# Editing a minibinder against a DOMON-like protein

The starting design was a 63-residue minibinder set against a DOMON-like domain-containing protein from Parasphingorhabdus. All structures and binding effects described here are computed estimates that only experiments could confirm.

Target sequence: MNSEIDPKAYSENSWSLFCHPDHPADRIEAITVSQEWTESGQLWLRYHIDGELNAISTPDPANGERRDNLWQTTCCELFVRIPGDEAYGEYNFSPSSQWAAYQFSAFRKDMANMEVPGVPEIYCDASETHLALETTLLLPERFDNQDLKASFSVVIEEVDGPKSFWAVAHPAGVPEFHHRDCFSADLKASKAL

Starting binder sequence: MRRSVYEWLKEVILEWARARGLAAEVRRLFDQIVRFRYKRRNNELTIRVTLADGSSIEIIIRL

The two are predicted to dock like this:
């Protein structure tokens, strides 16, 4: 499918996510992730979900605190790895403003809370035909000043409907966002000085 | 059952409005809303509502 892909979907700063074929969405049409580095060197991400806003289920708004199990409903995710390392980090961002960050020594190994330099800021915007989540965060210092491998994924829970699993890549089998083959997005080192 | 982000935003705004005697006025605005933008920081929920005429209203709610 690479030769028919919209150039905007494969720009350095933007990716289209693919819905896992075994878990089709009903009222969600497309998901795009955009990335930039802010002038201060923070990572900015925008997950844009095209679909019926009324179809997208989320938990109620909460304090912007760390919370486990956010993936059980609509949730945006970032995976980040230093090229060549087996270890990686995972962030979960909820439309409720709650978040989580975990570190792993290898595929799903030694999961622990990841220390973060600060709480990710989460903004959401919505219309009848979209929901978007924006976040600004500073990655742990070990990720500084180098190109990174990343994966983006979104779990969508539809009101009275299916769950769907969206990612930059899907290996064979069940949805598995942690799979090494999903780390196909290149995040070039920040240009900010 | 979980509800849509749209329904809980409207309910939060309506509760804020009821406490201030503005529920009827706020319900009329819902028909004109084309976009929400919101964030939660500490105990405050900030909601910017964009209306069909392009104007915006910002509501700050303590939760």
């Amino acid at each position: 499918m690479n030769s028919e892909i919209d150039p905007k979907a494969y720009s350095e700063n933007s990716w289209s996510l693919f819905c896992h074929p075994d878990h089709p969405a009903d009222r969600i049409e497309a998901i795009t992730v955009s990335q930039e580095w802010t002038e201060s060197g923070q990572l900015w991400l925008r997950y844009h979900i095209d679909g019926e806003l009324n179809a997208i289920s989320t938990p109620d708004p909460a304090n912007g605190e760390r919370r486990d199990n956010l993936w059980q409903t609509t949730c945006c995710e970032l995976f980040v790895r230093i090229p060549g390392d087996e270890a990686y980090g995972e962030y979960n961002f909820s439309p409720s403003s709650q978040w989580a960050a975990y570190q792993f020594s290898a595929f799903r190994k030694d999961m622990a809370n990841m220390e973060v330099p600060g709480v990710p800021e989460i903004y959401c915007d919505a219309s009848e035909t979209h929901l978007a989540l924006e976040t600004t965060l500073l990655l742990p210092e070990r990720f500084d000043n180098q190109d990174l491998k990343a994966s983006f994924s979104v779990v969508i829970e539809e009101v009275d409907g299916p769950k769907s699993f969206w990612a930059v890549a899907h290996p064979a089998g069940v949805p598995e966002f942690h799979h090494r083959d999903c780390f196909s997005a290149d995040l070039k080192a920040s240009k900010a000085l | 059952m979980r509800r849509s982000v749209y329904e809980w935003l409207k309910e939060v705004i309506l509760e804020w409005a009821r406490a201030r005697g503005l529920a009827a006025e706020v319900r009329r605005l819902f028909d004109q809303i084309v976009r929400f933008r919101y964030k939660r920081r500490n105990n405050e929920l900030t909601i910017r509502v964009t209306l069909a005429d392009g104007s915006s209203i910002e509501i700050i709610i303590r939760l």

The binder met the target in two regions. Its opening loop and first helix lay along the target's Leu53 to Pro61, with binder Arg2 and Arg3 forming salt bridges to target Glu157 and Asp60. Its first strand paired with a target strand, through backbone hydrogen bonds from binder Phe36 and Tyr38 to target Ala126 and Cys124. Further along, binder Arg40 and Asn43 reached the target loop around Asn63. This design was the first baseline, the best design so far, on which the next variant was built and against which it was judged.

## 1. V34I

The V34I variant ranked about level with the baseline, and the edit was not kept. Binder Val34, in the first strand, only grazed the target's Ala126, Ser127 and Glu128, and isoleucine did the same. The extra carbon apparently found little to rest against.

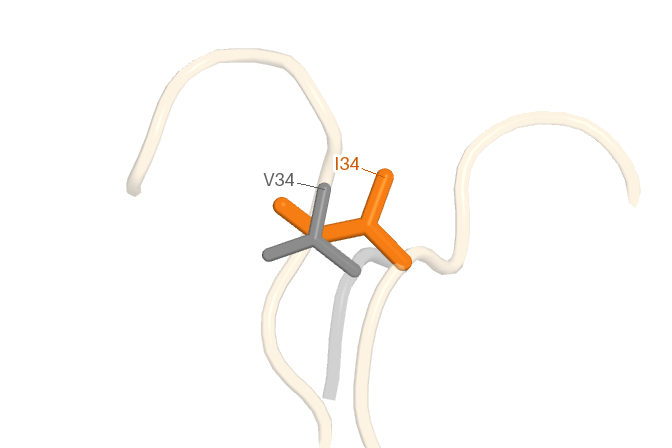
The V34I site, with no target residue near enough to draw; close-ups show the old side chain in gray, the new one in orange and any target residues in blue. These views use one predicted model apiece and draw its polar contacts as dashes; the description keeps to bonds found in a majority of the models.

## 2. K39N

K39N was predicted to improve binding greatly and gave a new baseline. In the binder's first strand, Lys39 had lain against target Tyr123 and hydrogen-bonded to it. Asparagine kept the packing without the bond, and binder Trp8 also lost its hydrogen bond to target Thr58.

These contacts do not explain the gain. One possibility is that a short, neutral side chain cost less to hold against the ring than a flexible, charged one.

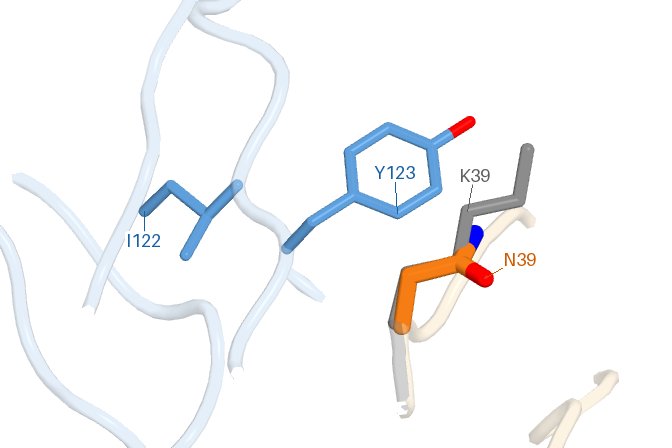
K39N beside the target's Ile122 and Tyr123.

## 3. R40M

With R40M, the design was predicted to bind more tightly, and the edit was carried forward. Binder Arg40, late in the first strand, had rested on target Ala62, Asn63 and Ser97 and donated a hydrogen bond to the Ala62 backbone. Methionine retained the packing on Ala62 and Asn63, while binder Asn43 regained a hydrogen bond to target Asn63.

Partly burying a charge means stripping water from it. Methionine may have offered similar reach without that cost.

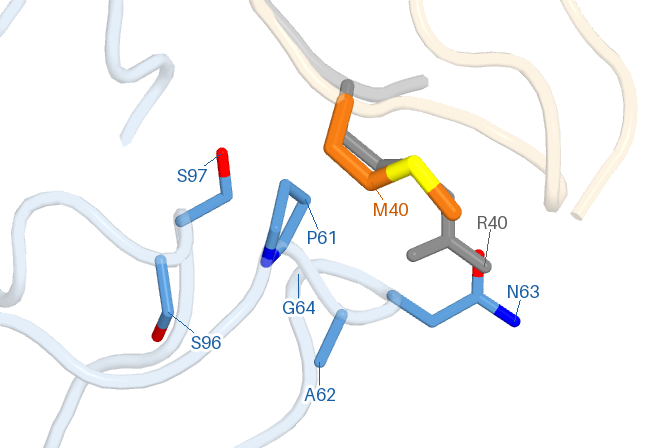
R40M among target residues Pro61 to Gly64, Ser96 and Ser97.

## 4. Y38H

Y38H was predicted to impair binding, so tyrosine stayed. Histidine at this first-strand position preserved both the backbone pairing and the packing with target Cys124, but lost the hydrogen bond to the backbone of target Pro95. Tyrosine carries its hydroxyl at the far end of its ring, and the shorter histidine probably could not span the same distance.

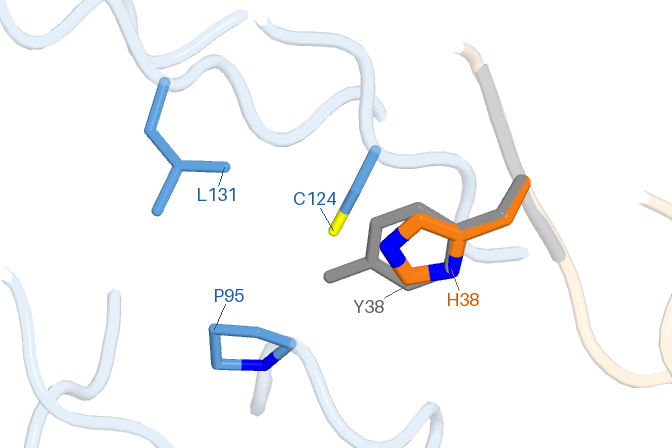
Y38H with the target's Pro95, Cys124 and Leu131.

## 5. M40Y and S56T

Together, M40Y and S56T left predicted binding essentially unchanged, and neither was adopted. Binder Tyr40 covered target Ala62 and Asn63 as methionine had, adding contact with Pro61 and a backbone hydrogen bond with Gly64. Binder Asn42 gained a backbone hydrogen bond to target Asn63. Position 56, in the binder's third strand, had no lasting target contact before or after.

The added contacts brought no net benefit. Position 40 seemed to accept another large, uncharged residue, although the two edits could have offset each other.

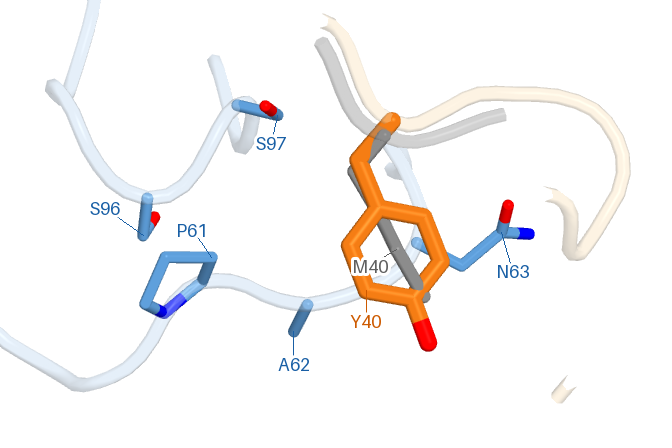
M40Y near the target's Pro61, Ala62, Asn63, Ser96 and Ser97.

## 6. W8Y and R35V

The variant carrying W8Y and R35V ranked higher and became the baseline. In the binder's first helix, Trp8 had leaned on target Pro61, whereas tyrosine covered Asp60 as well. In the first strand, binder Arg35 had formed a salt bridge with target Asp125 but also sat near the positive target Arg46. Valine gave up the bridge and nestled against Asp125 and Ser127.

Elsewhere, binder Val5 gained a backbone hydrogen bond to target Thr58, binder Tyr6 reached target Ser127, and binder Arg2 left target Thr73. Relief of charge repulsion and a better-fitting ring are both plausible explanations, but the paired edits do not separate them.

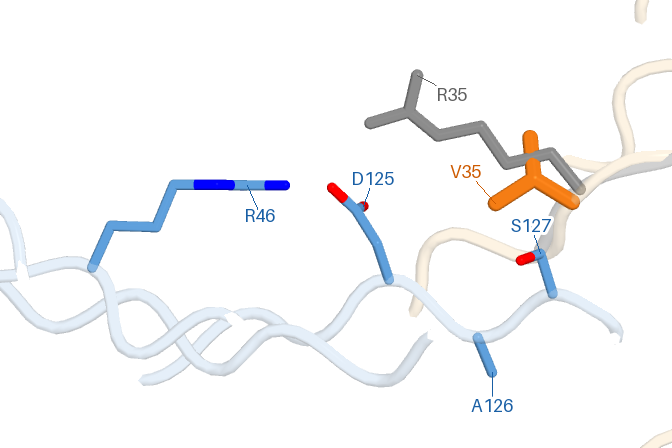
R35V with the target's Arg46, Asp125, Ala126 and Ser127.

## 7. M40K

M40K ranked far lower than the baseline and was discarded. Binder Met40 had by now settled against target Pro61, Ala62 and Asn63. With lysine, the binder could not be placed reliably, so there were no new contacts to interpret.

A penalty for charge at this patch would agree with the earlier gain from R40M. Arginine had still allowed a defined pose in earlier designs, however, so charge alone may not explain so large a drop.

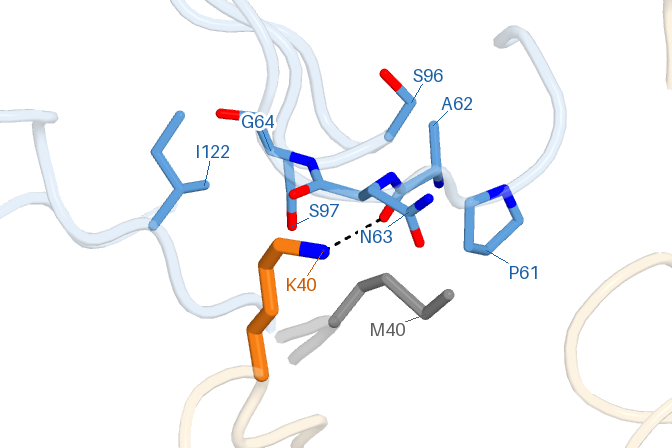
M40K with target residues Pro61 to Gly64, Ser96, Ser97 and Ile122.

## 8. R3K

The R3K variant was predicted to bind about as well as the baseline, which was retained. Arg3, in the binder's opening loop, had made a salt bridge with target Asp60 and a backbone hydrogen bond with target Thr58. Lysine merely brushed Thr58, and binder Val5 also lost its bond to that residue. The contacts would have suggested a loss, but exposed polar interactions compete with water and can contribute little overall.

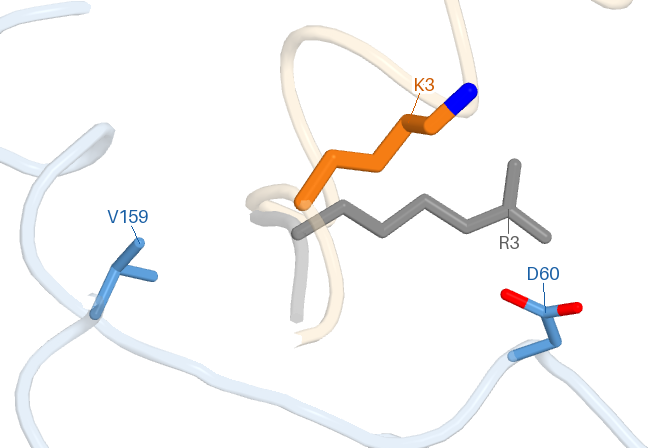
R3K near the target's Asp60 and Val159.

## 9. F36I and M40S

Combining F36I with M40S was predicted to destabilize the complex severely, and both edits were dropped. The binder shifted on the target. Its Ile36 lost the backbone pairing that phenylalanine had made with target Ala126. Its Ser40 left the target's Pro61 to Asn63 patch and hydrogen-bonded to the backbone of target Cys124 instead.

The disturbance reached the other contact region. Binder Val5 traded its hydrogen bond with target Thr58 for one with Ile56, while binder Ser4 lost its bond to target Asn54 and binder Tyr6 left target Ser127. Serine may have been too small to replace methionine, but either edit could have driven the shift.

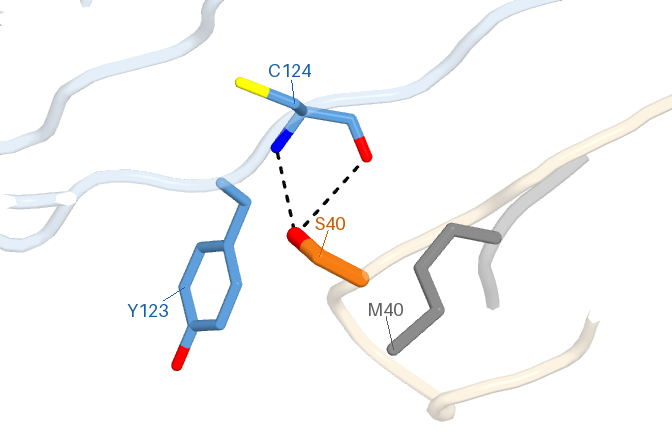
M40S with the target's Tyr123 and Cys124, the old binder superimposed on the new pose.

## 10. Y8N

With Y8N, the binder was predicted to bind more weakly, so Tyr8 remained in its first helix. Asparagine exchanged the ring's packing on target Asp60 and Pro61 for hydrogen bonds to target Thr58. Binder Val5 found new contacts with target Ile56 and Ala126, but binder Arg3 lost its bridge to target Asp60 and binder Tyr38 lost touch with target Pro61.

Both tryptophan and tyrosine had covered that proline. Aromatic faces often sit favorably on proline rings, and the new hydrogen bonds apparently did not compensate.

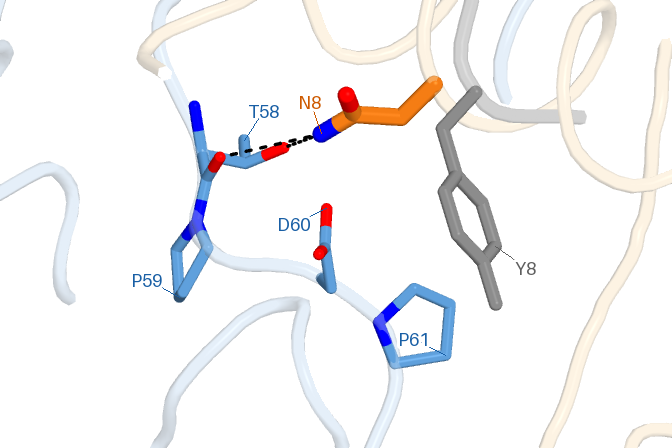
Y8N alongside the target's Thr58, Pro59, Asp60 and Pro61.

## 11. R2K and E7I

R2K and E7I together were predicted to stabilize the complex, and both entered the baseline. In the previous baseline, Arg2 of the binder's opening loop only skimmed target Val159. Lysine lay against target Glu157 and formed a salt bridge with it. In the first helix, binder Glu7 had scarcely reached target Asn54, whereas isoleucine rested against it.

Removing a negative charge may also have suited this acidic target. How the benefit divided between the edits remained unknown.

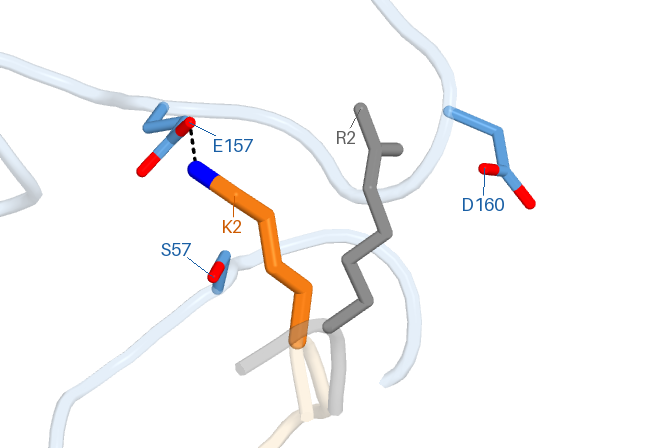
R2K with the target's Ser57, Glu157 and Asp160.

## 12. S56K

The S56K variant ranked lower and was set aside. Neither serine nor lysine at this site in the binder's third strand held a persistent contact with the target. The interface therefore offers no explanation, though an indirect effect on the binder's own fold is possible.

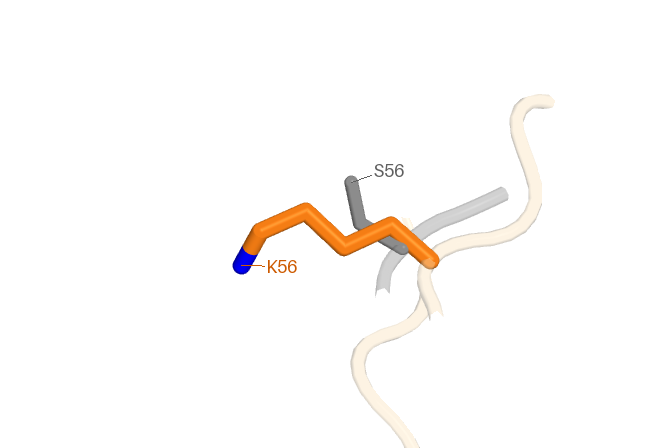
The S56K site, with no target residue close enough to show.

## 13. Y6N

Y6N made little difference to predicted binding and was not carried forward. Tyr6, in the binder's first helix, had spread across target Leu53, Ala126, Ser127 and Glu128. Asparagine stayed on Leu53 and formed a hydrogen bond to target Asn54. Meanwhile, binder Ser4 lost its hydrogen bond to Asn54, binder Ile7 lost its packing there, and binder Val5 lost its bond to target Thr58.

The new bond may have offset these losses, or the ring's broad contact may have been worth less than it looked.

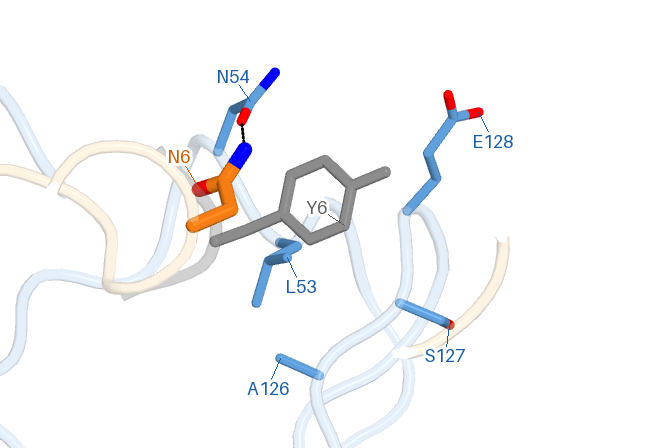
Y6N among the target's Leu53, Asn54, Ala126, Ser127 and Glu128.

## 14. K2T and R3Y

The variant with K2T and R3Y was predicted to bind far worse, leaving the baseline in place. The binder's opening loop lost its salt bridges to target Glu157 and Asp60 and its backbone bond from position 3 to target Thr58. Both new residues made only glancing contact. Binder Tyr6, Ile7 and Val35 also came away from target Glu128, Asn54 and Asp125, respectively.

R3K had shed the position 3 bonds without penalty while preserving the charge. This suggests that the loop's positive charge mattered, although poor accommodation of either new side chain could also have contributed.

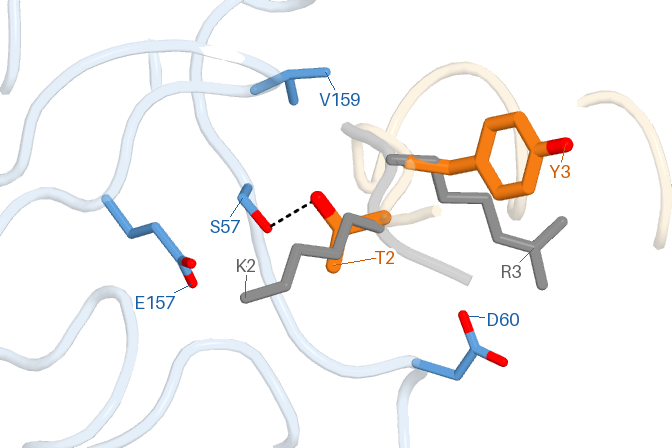
K2T and R3Y with the target's Ser57, Asp60, Glu157 and Val159.

## 15. S4L

S4L was predicted to impair binding sharply and was rejected. Binder Ser4, just ahead of the first helix, had sat against target Asn54 and hydrogen-bonded to it. Leucine found no stable partner. Nearby, binder Lys2 lost its packing on target Glu157, binder Arg3 its bridge to target Asp60, and binder Tyr6 its contact with target Ser127. New packing between binder Arg41 and target Glu121 did not make up for this.

Serine often caps the start of a helix, so a bulky, nonpolar replacement may have disturbed the local shape as well as the bond.

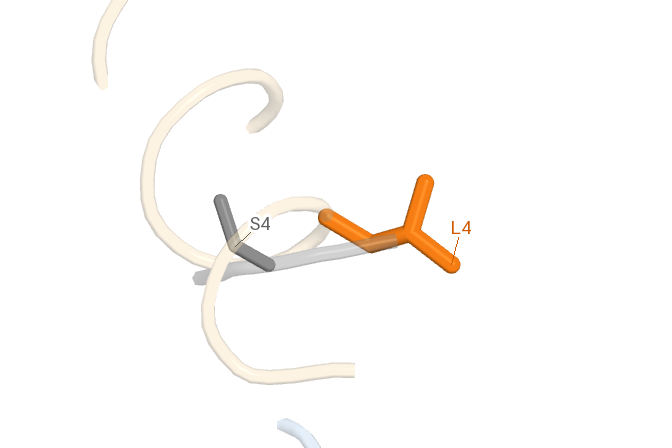
S4L with the old binder overlaid on the new pose and no target residue near enough to draw.

## 16. Y6F and F36I

Pairing Y6F with F36I produced a variant that ranked far lower, and neither edit was kept. Binder Phe6 held on to target Leu53, Ala126 and Ser127 but no longer reached Glu128. Binder Ile36 kept its backbone bond with target Ala126, while neighboring Val35 lost its packing on target Asp125 and Ser127.

These modest changes do not fully explain the drop. Suspicion falls on F36I, because position 6 had tolerated asparagine and both variants containing Ile36 fared very poorly, but that edit was never tested alone.

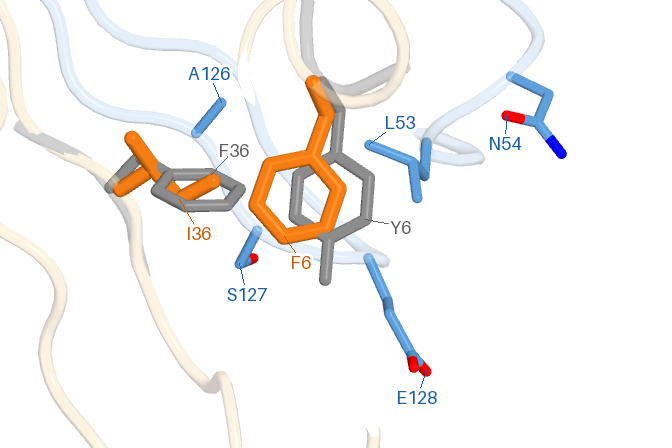
Y6F and F36I with the target's Leu53, Asn54 and Ala126 to Glu128.

## 17. N43R

N43R was predicted to destabilize the complex, so asparagine stayed. In the loop after the binder's first strand, Asn43 had held target Asn63 through backbone and side-chain hydrogen bonds. Arginine kept no steady hold on the target.

Binder Val35, Asn39 and Met40 gained contacts with target His130, Ile122 and Ser97, respectively. However, Val35 left target Asp125 and Ser127, and binder Ser4 lost its bond to target Asn54. The short amide probably matched the spacing to Asn63 better than the long, charged arginine.

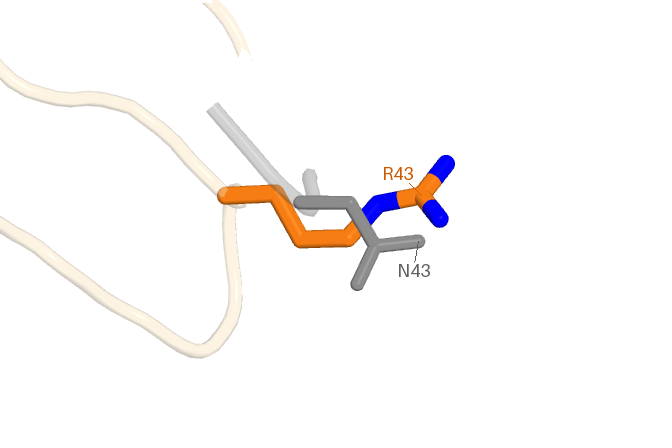
N43R with the old binder superimposed on the new pose and no target residue within drawing distance.

## The final design and what the target favors

The best design overall was variant 11, which carried R2K, E7I, W8Y, R35V, K39N and R40M. It ranked far higher than the starting design, and its interface was predicted with confidence.

Final binder sequence: MKRSVYIYLKEVILEWARARGLAAEVRRLFDQIVVFRYNMRNNELTIRVTLADGSSIEIIIRL

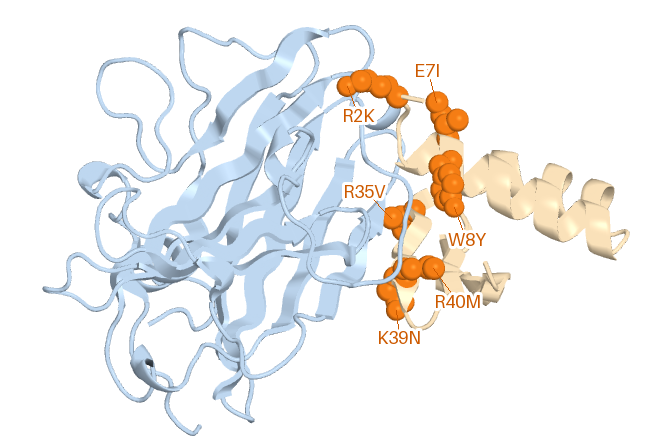
The final complex, with the target in pale blue, the binder in pale orange and the side chains that differ from the start as orange spheres.

The predictions favor a binder whose first strand pairs with target Cys124 and Ala126 while its opening loop and helix follow target Leu53 to Pro61. Along the binder's strand, they favor tyrosine at 38 to reach the backbone of target Pro95, neutral asparagine over lysine at 39 beside target Tyr123, and a large, uncharged residue such as methionine at 40 against target Pro61 to Asn63. Asparagine at binder position 43 supplies hydrogen bonds to that same loop. Support for binder Val35 and Phe36 comes only from paired edits, and binder Arg37, which bridged target Asp125 and Glu134, was never varied.

Near the binder's N terminus, the predictions favor positive residues at 2 and 3 facing target Glu157 and Asp60, a small polar serine at 4 for target Asn54, and an aromatic ring at 8 over target Pro61. Isoleucine at 7 was part of a favorable pair, while positions 6 and 34 each tolerated a substitution.

They disfavor a positive charge at binder position 40, leucine at 4, asparagine at 8, histidine at 38, arginine at 43 and, for unclear reasons, lysine at 56. On the weaker evidence of paired edits, they also argue against isoleucine at 36, serine at 40 and removing both positive charges at 2 and 3.